# Swapping side chains on a minibinder for a DUF2171 protein

The target is a DUF2171 domain-containing protein from Chloroflexota.

Target sequence: MRESNQVMEEKIMVDGRIHLPKPNPAPQEIQRGMKVMSSDGREVGFVAAVIIQKETDSVTHILLGHIPVTPDYRRIPVTLVENVDEDTVFLNIIHQAVDKLAVHQPD

Starting minibinder: MKKTLDATVQFGDLKVPVKVDPSYKSFSELFDAIREEAEKKTGKKFDDKNYRIFFTIDGKRYIAEFENGEDYIVHFQQRPVQ

Structure prediction before any mutation:
């Protein structure tokens, strides 16, 4: 017997999209290479990775990659994300505050 | 059982290809299923160790890194061209 899939969703694994914790507007989705903008309108980098907390099974941070590329990422708590559109993550902090965020070094 | 995900678990020098059913799984459930299949194939346990999971969805590569059993770091794709 073929159990037809519940077409509703193998979302995170079928299309490679990762949803941020609940926004008020439509679901916010993160994709490769989305730019990250500070609240004062500066491009501060791009989305390189996300951190998923195992206990809650939710995205807790975005790892900010830099241009030019460095081995270090900044850890951006998702609470600092104001909104996400098709190609951009908008932060609720100014670019100077981004420079104070904790550094995450890939091993 | 028509959809399977091909993944490779890297634990030290060991690389273990596995197939799992990704349907209806949360992040944690999916990555645990991948790790458990690799543990079954190798007879080794690494649920409290550092390991990586490489997988591809829709032609895009991802790396999930797992340190000390706490969090996953999911890289959407390989790093941008350097």
């Amino acid at each position: 017997m073929r159990e037809s899939n519940q077409v509703m969703e193998e979302k995170i694994m079928v299309d490679g999209r990762i949803h941020l914790p609940k926004p008020n507007p439509a679901p916010q989705e993160i994709q490769r290479g989305m730019k990250v903008m500070s609240s004062d309108g500066r491009e501060v980098g791009f989305v390189a990775a996300v951190i998923i907390q195992k206990e809650t099974d939710s995205v807790t941070h975005i790892l900010l990659g830099h241009i030019p590329v460095t081995p270090d990422y900044r850890r951006i708590p998702v609470t600092l994300v104001e909104n996400v559109d098709e190609d951009t993550v908008f932060l609720n902090i100014i670019h100077q505050a981004v420079d104070k965020l904790a550094v995450h070094q890939p091993d | 059982m028509k959809k399977t995900l091909d993944a490779t678990v890297q634990f030290g020098d060991l690389k273990v290809p596995v197939k799992v059913d990704p349907s209806y799984k949360s992040f944690s459930e999916l990555f645990d299923a991948i790790r458990e299949e690799a543990e079954k194939k190798t007879g080794k346990k690494f649920d409290d160790k550092n390991y990586r999971i490489f997988f591809t969805i829709d032609g895009k590569r991802y790396i999930a890194e797992f340190e000390n059993g706490e969090d996953y770091i999911v890289h959407f794709q390989q790093r941008p061209v350097q």

All structures here are computer models, and every effect on binding was predicted from them rather than measured.

## Trial 1: E67N/V74L

In the E67N/V74L variant, predicted recognition of the target was far better. The binder's V74, on an interface strand, had made a backbone hydrogen bond with target V50 and packed against I52. The longer leucine kept both and also reached target I18 and V50, probably filling that hydrophobic patch more fully. N67 formed a hydrogen bond with target D107, an acidic residue that glutamate would tend to repel. Either swap could explain the gain, and both were carried forward.

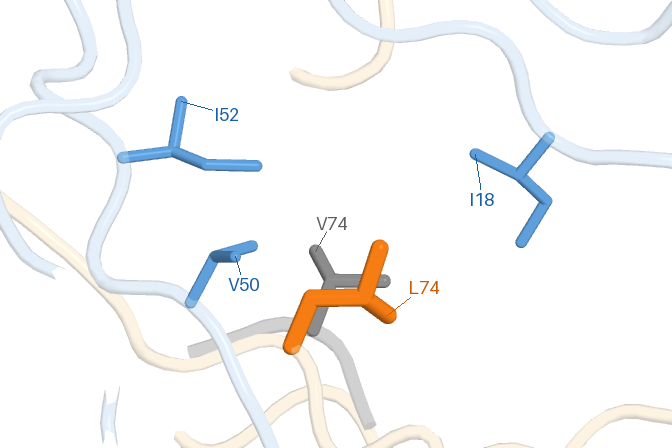
V74L beside target I18, V50 and I52, with the old side chain in gray, the new one in orange and target residues in blue. These views use one predicted model apiece and draw its polar contacts as dashes; the discussion ignores those that don't recur across predictions.

## Trial 2: F55V/F76N

With F55V/F76N in place, predicted binding fell. The binder's F76 had lain against target Q31, R32 and V47 through V50, with a backbone hydrogen bond to A48. The small, polar asparagine only grazed R32. Valine at 55 also gave up the phenylalanine's contact with target I18, and the binder shifted. Lost aromatic packing was the likely cost, and neither swap was kept.

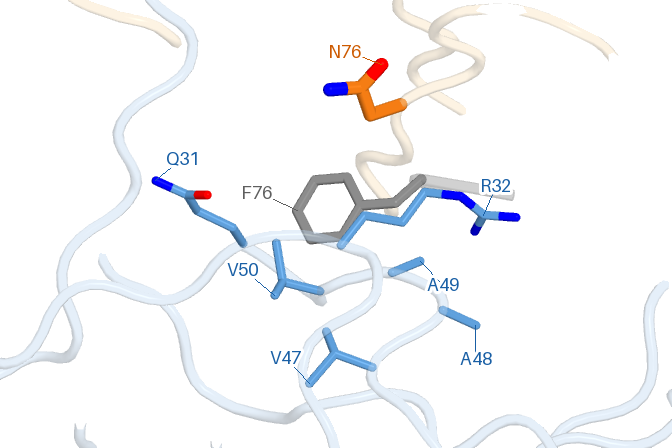
F76N with target Q31, R32 and V47 through V50.

## Trial 3: F66E/H75W

As a variant of the best design so far, F66E/H75W was predicted to be a stronger binder. The binder's F66 had rested against target K54, and glutamate kept that contact while adding a salt bridge. H75 had packed only on target A49, whereas tryptophan's larger ring also covered A48, L63 and Y73 in a shifted pose. Charge pairing and broader packing may both have helped. This became the best design so far.

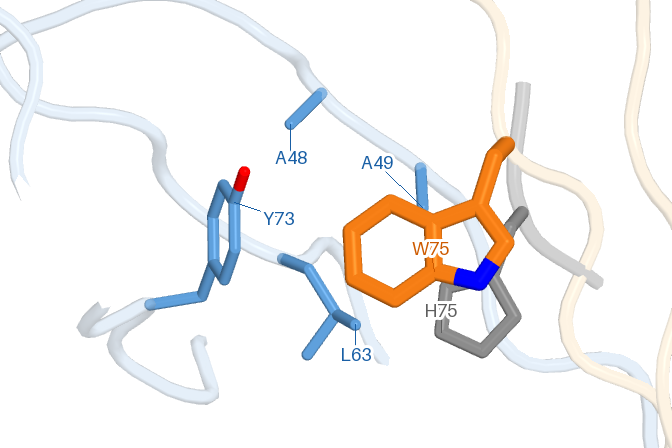
H75W with target A48, A49, L63 and Y73.

## Trial 4: I57F/E70D

The I57F/E70D variant was predicted to bind about as well as the best design so far. The binder's I57 had no lasting target contact, and phenylalanine reached target M13, V14 and G16. D70 preserved E70's backbone hydrogen bond with target K54, which does not directly involve the side chain. The extra packing brought no net gain, so the pair was set aside.

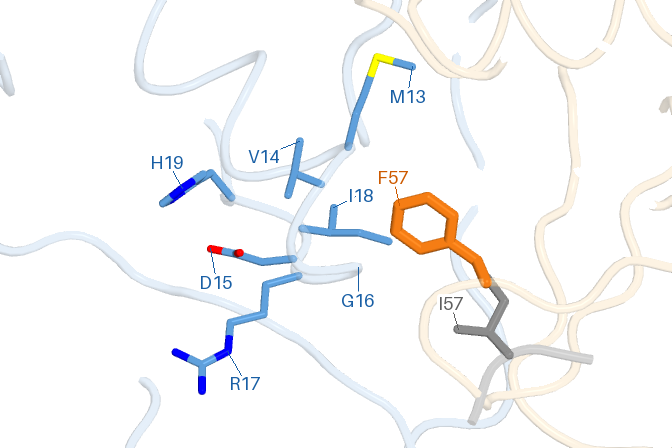
I57F with the target stretch from M13 to H19.

## Trial 5: K19E/I57F

In the K19E/I57F variant, predicted recognition was essentially unchanged. Binder position 19 made no steady contact with either charge. F57 again found the target, this time at M13, D15 and G16, but the pose moved and binder L74 lost target I18. Having made no difference with either partner, I57F seemed to offer little, and neither swap was retained.

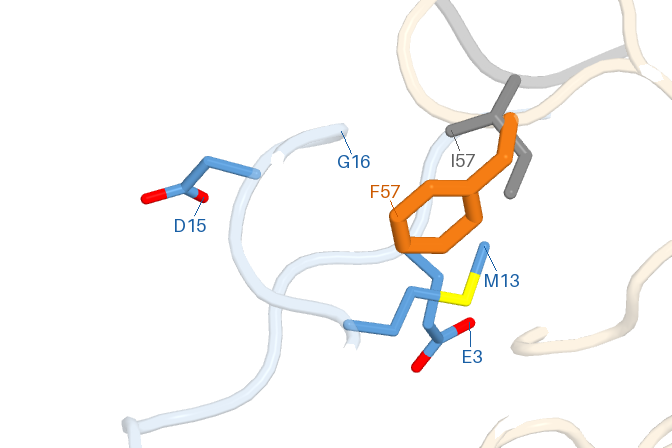
I57F with target E3, M13, D15 and G16, with the old binder laid onto the new pose.

## Trial 6: K49E/Y72R

With K49E/Y72R in place, modelled binding dropped. The binder's K49 had lain against target D107, and glutamate, which shares that residue's charge, left it and only brushed K54. R72 kept the tyrosine's backbone bond to target I52 and its packing on K54, but put a positive charge beside that lysine. The binder shifted, and its F27 came away from target I18 and I52. Either charge change may have hurt, and both were discarded.

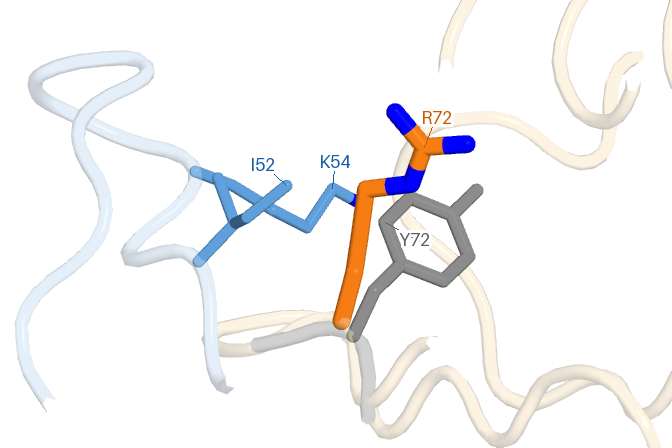
Y72R with target I52 and K54.

## Trial 7: Y24F/D58K

Y24F/D58K was predicted to be about as effective a binder as the best design so far. Neither of these binder loop positions had been in steady contact with the target. Afterward, F24 grazed target M8 and K58 formed a hydrogen bond to the backbone of V14. These peripheral contacts apparently added little, and the swaps were not kept.

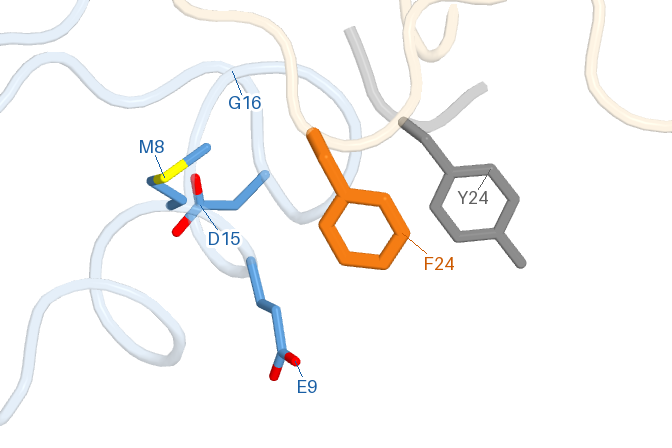
Y24F with target M8, E9, D15 and G16.

## Trial 8: S28T/Y62R

The S28T/Y62R variant was expected to bind much like the best design so far. The binder's S28 had engaged target D57 through both its side chain and its backbone. Threonine, which also carries a hydroxyl, kept the side-chain hydrogen bond and packing but not the backbone bond. R62 lost the tyrosine's faint touch on target R32. The shifted pose also cost some packing at binder L74 and F76, so the contacts do not fully explain the tie. Neither swap went forward.

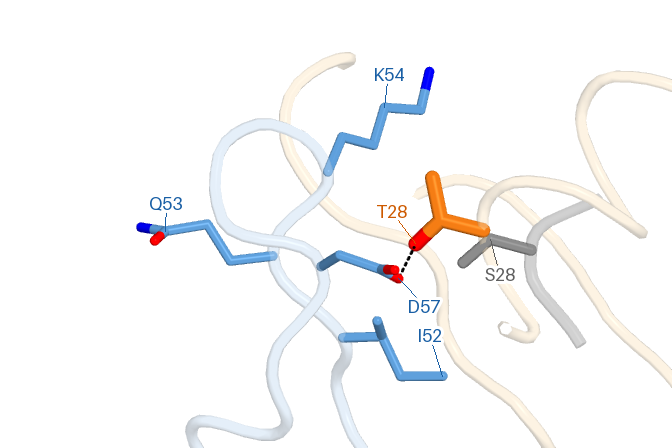
S28T with target I52, Q53, K54 and D57.

## Trial 9: K3E/F55M

In the K3E/F55M variant, predicted recognition was intact. Binder position 3 had no steady contact before or after. F55 no longer had one in the best design so far either, and methionine only skimmed target M13. An aromatic ring at 55 thus seemed dispensable in this design, but with no gain the pair was left behind.

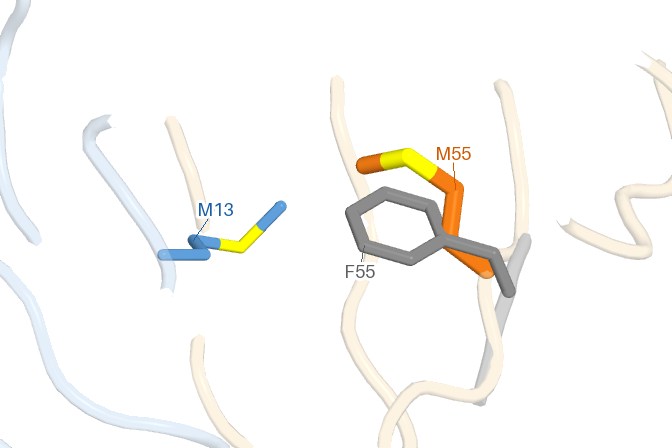
F55M with target M13, with the old binder laid onto the new pose.

## Trial 10: K25E/E70W

With K25E/E70W in place, predicted binding fell sharply. The variant could not be placed reliably on the target, leaving no new contacts to interpret. The binder's K25 had made no steady contact, while E70 had a backbone bond to target K54. Since aspartate was tolerated at 70, tryptophan's bulk or lack of charge may have been the problem, though K25E cannot be excluded. Both were dropped.

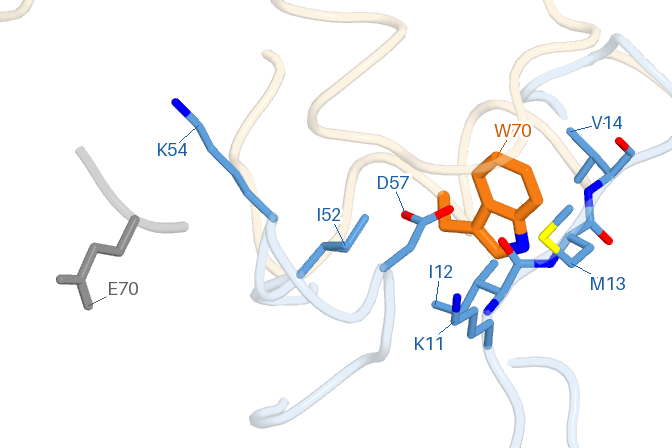
E70W with target K11 through V14, I52, K54 and D57, with the variant laid onto the earlier design's pose.

## Trial 11: P22M/Y72L

P22M/Y72L was computed to be roughly as strong a binder as the best design so far. Like the tyrosine, binder L72 made a backbone bond with target I52 and packed on K54, suggesting that the ring was not essential. M22 lightly touched target M13 and V14, where proline had no steady contact. Binder E66 lost its salt bridge to target K54, while binder F27 gained a backbone bond to target D57. The swaps were not adopted.

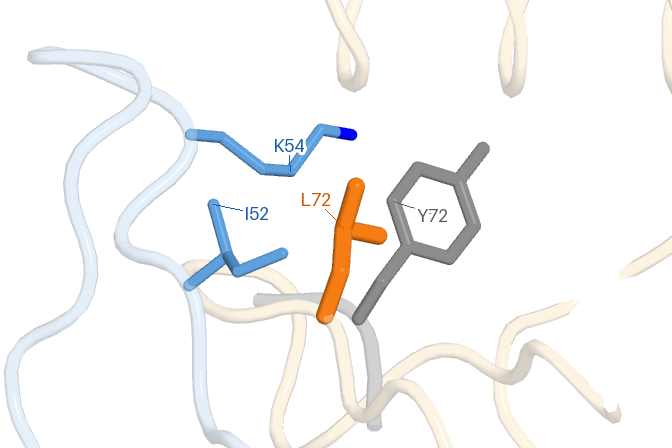
Y72L with target I52 and K54.

## Trial 12: F31S/Y62W

The F31S/Y62W variant was predicted to bind far more loosely. W62 traded the tyrosine's light touch on target R32 for packing on M13 and G16. The binder's F31 had only grazed target I52, and serine made no steady contact. Yet the pose moved, separating binder S26 from target D57 and binder F27 from target I18. F31 may have supported the helix that presents F27, although W62 could also have caused the shift. Neither was kept.

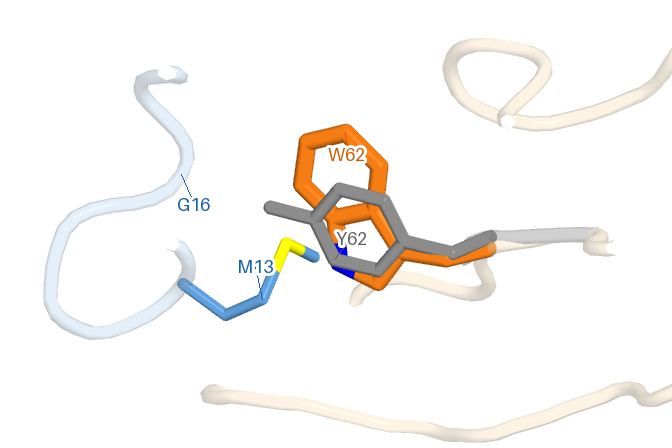
Y62W with target M13 and G16, with the old binder laid onto the new pose.

## Trial 13: S26D/F31Q

In the S26D/F31Q variant, predicted recognition was far poorer, and no reliable binding pose emerged. The binder's S26 had hydrogen-bonded to target D57, so aspartate there would set one negative charge against another. F31 was again replaced by a polar residue, consistent with a need for hydrophobic bulk in the helix. The two effects could not be separated, and both swaps were discarded.

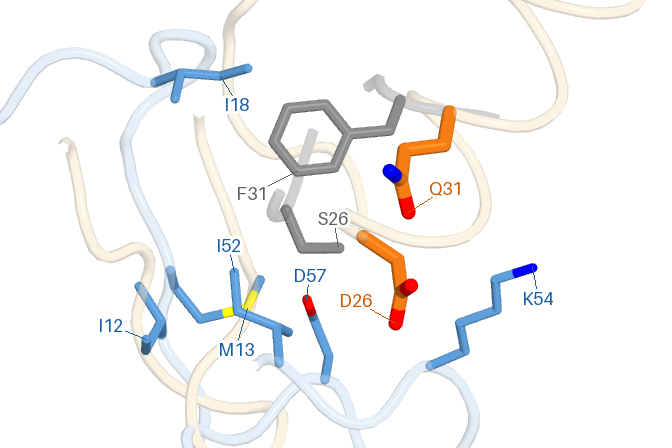
S26D/F31Q with target I12, M13, I18, I52, K54 and D57, with the variant laid onto the earlier design's pose.

## Trial 14: S23N/I73Y

With S23N/I73Y in place, computed binding declined. The binder's I73 had sat loosely against target A49 through I51, L63 and H104, and tyrosine packed properly on I51, L63 and H104. N23, unlike the serine, brushed target K11. However, the binder shifted, its K49 leaving target D107 and its E66 no longer packing on target K54. The larger ring may have gained local contact at the expense of the overall fit. The pair was not kept.

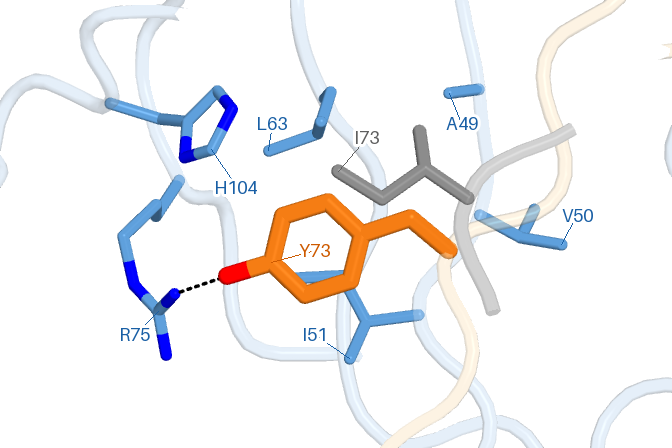
I73Y with target A49, V50, I51, L63, R75 and H104.

## Trial 15: F27S/Q77Y

F27S/Q77Y was predicted to be a much weaker binder than the best design so far. The binder's F27 had nestled against target I12, I18 and I52, whereas serine only grazed P21. Y77 went from glutamine's light touches on target R32 and F46 to packing on V7, E10, G33 and F46, plus a backbone bond with A48. But the pose changed, and binder S26 and S28 lost their hydrogen bonds to target D57. Removing a hydrophobic anchor probably outweighed the new contacts, and both swaps were dropped.

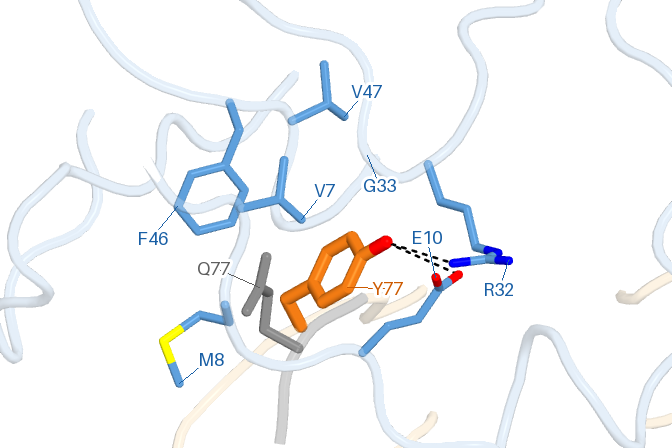
Q77Y with target V7, M8, E10, R32, G33, F46 and V47.

## Trial 16: K3R/F76Y

The K3R/F76Y variant was predicted to bind more loosely. Binder position 3 still had no steady contact, making F76Y the likelier cause. Tyrosine kept the backbone bonds to target R32 and A48 and most of the packing, but lost I30. The pose shifted, and binder L74 left target I18. The added hydroxyl may have fitted poorly in this largely hydrophobic site. Neither swap was retained.

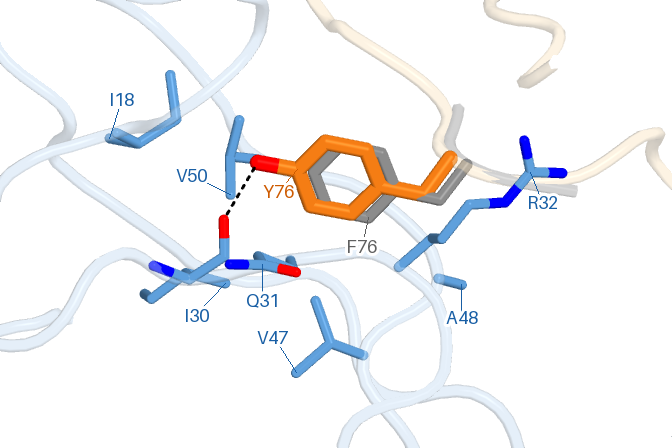
F76Y with target I18, I30, Q31, R32, V47, A48 and V50.

## What the target wants

The best design overall came from trial 3 and carried F66E/E67N/V74L/H75W. It was predicted to bind far better than the starting design, with a confidently modelled interface.

Final minibinder: MKKTLDATVQFGDLKVPVKVDPSYKSFSELFDAIREEAEKKTGKKFDDKNYRIFFTIDGKRYIAEENNGEDYILWFQQRPVQ

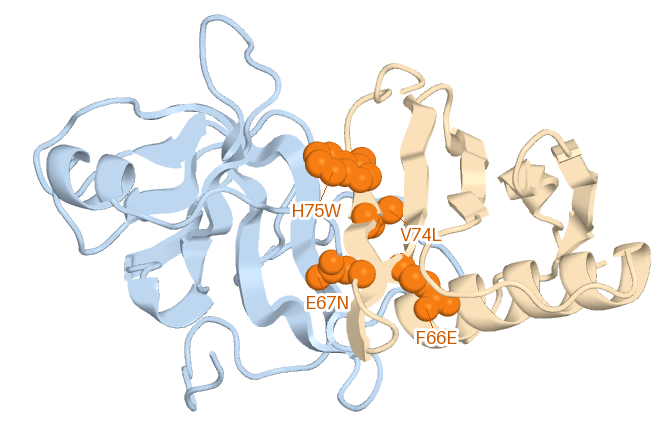
The final complex, with the target in pale blue, the binder in pale orange and the side chains that differ from the start as orange spheres.

The predictions favor a binder that pairs backbone to backbone with the target's strand, with binder positions 70, 72, 74 and 76 bonding to target K54, I52, V50 and A48. Along that stretch they favor an acidic residue at 70, tyrosine or leucine at 72, leucine at 74, tryptophan at 75 and phenylalanine at 76. The binder's F27 supplies another hydrophobic anchor against target I12, I18 and I52, probably supported by binder F31. Around these, the models favor small hydroxyl side chains at 26 and 28 for target D57, and glutamate at 66 for target K54.

Because the swaps came in pairs, these preferences are inferences. The predictions argue against polar replacements at binder positions 27, 31 and 76, extra bulk at 70 and 73, and like charges facing target K54, D57 or D107. Added contact with the target's M13 to G16 stretch brought no predicted gain, so the models favor preserving the strand pairing and hydrophobic anchors over extending the rim.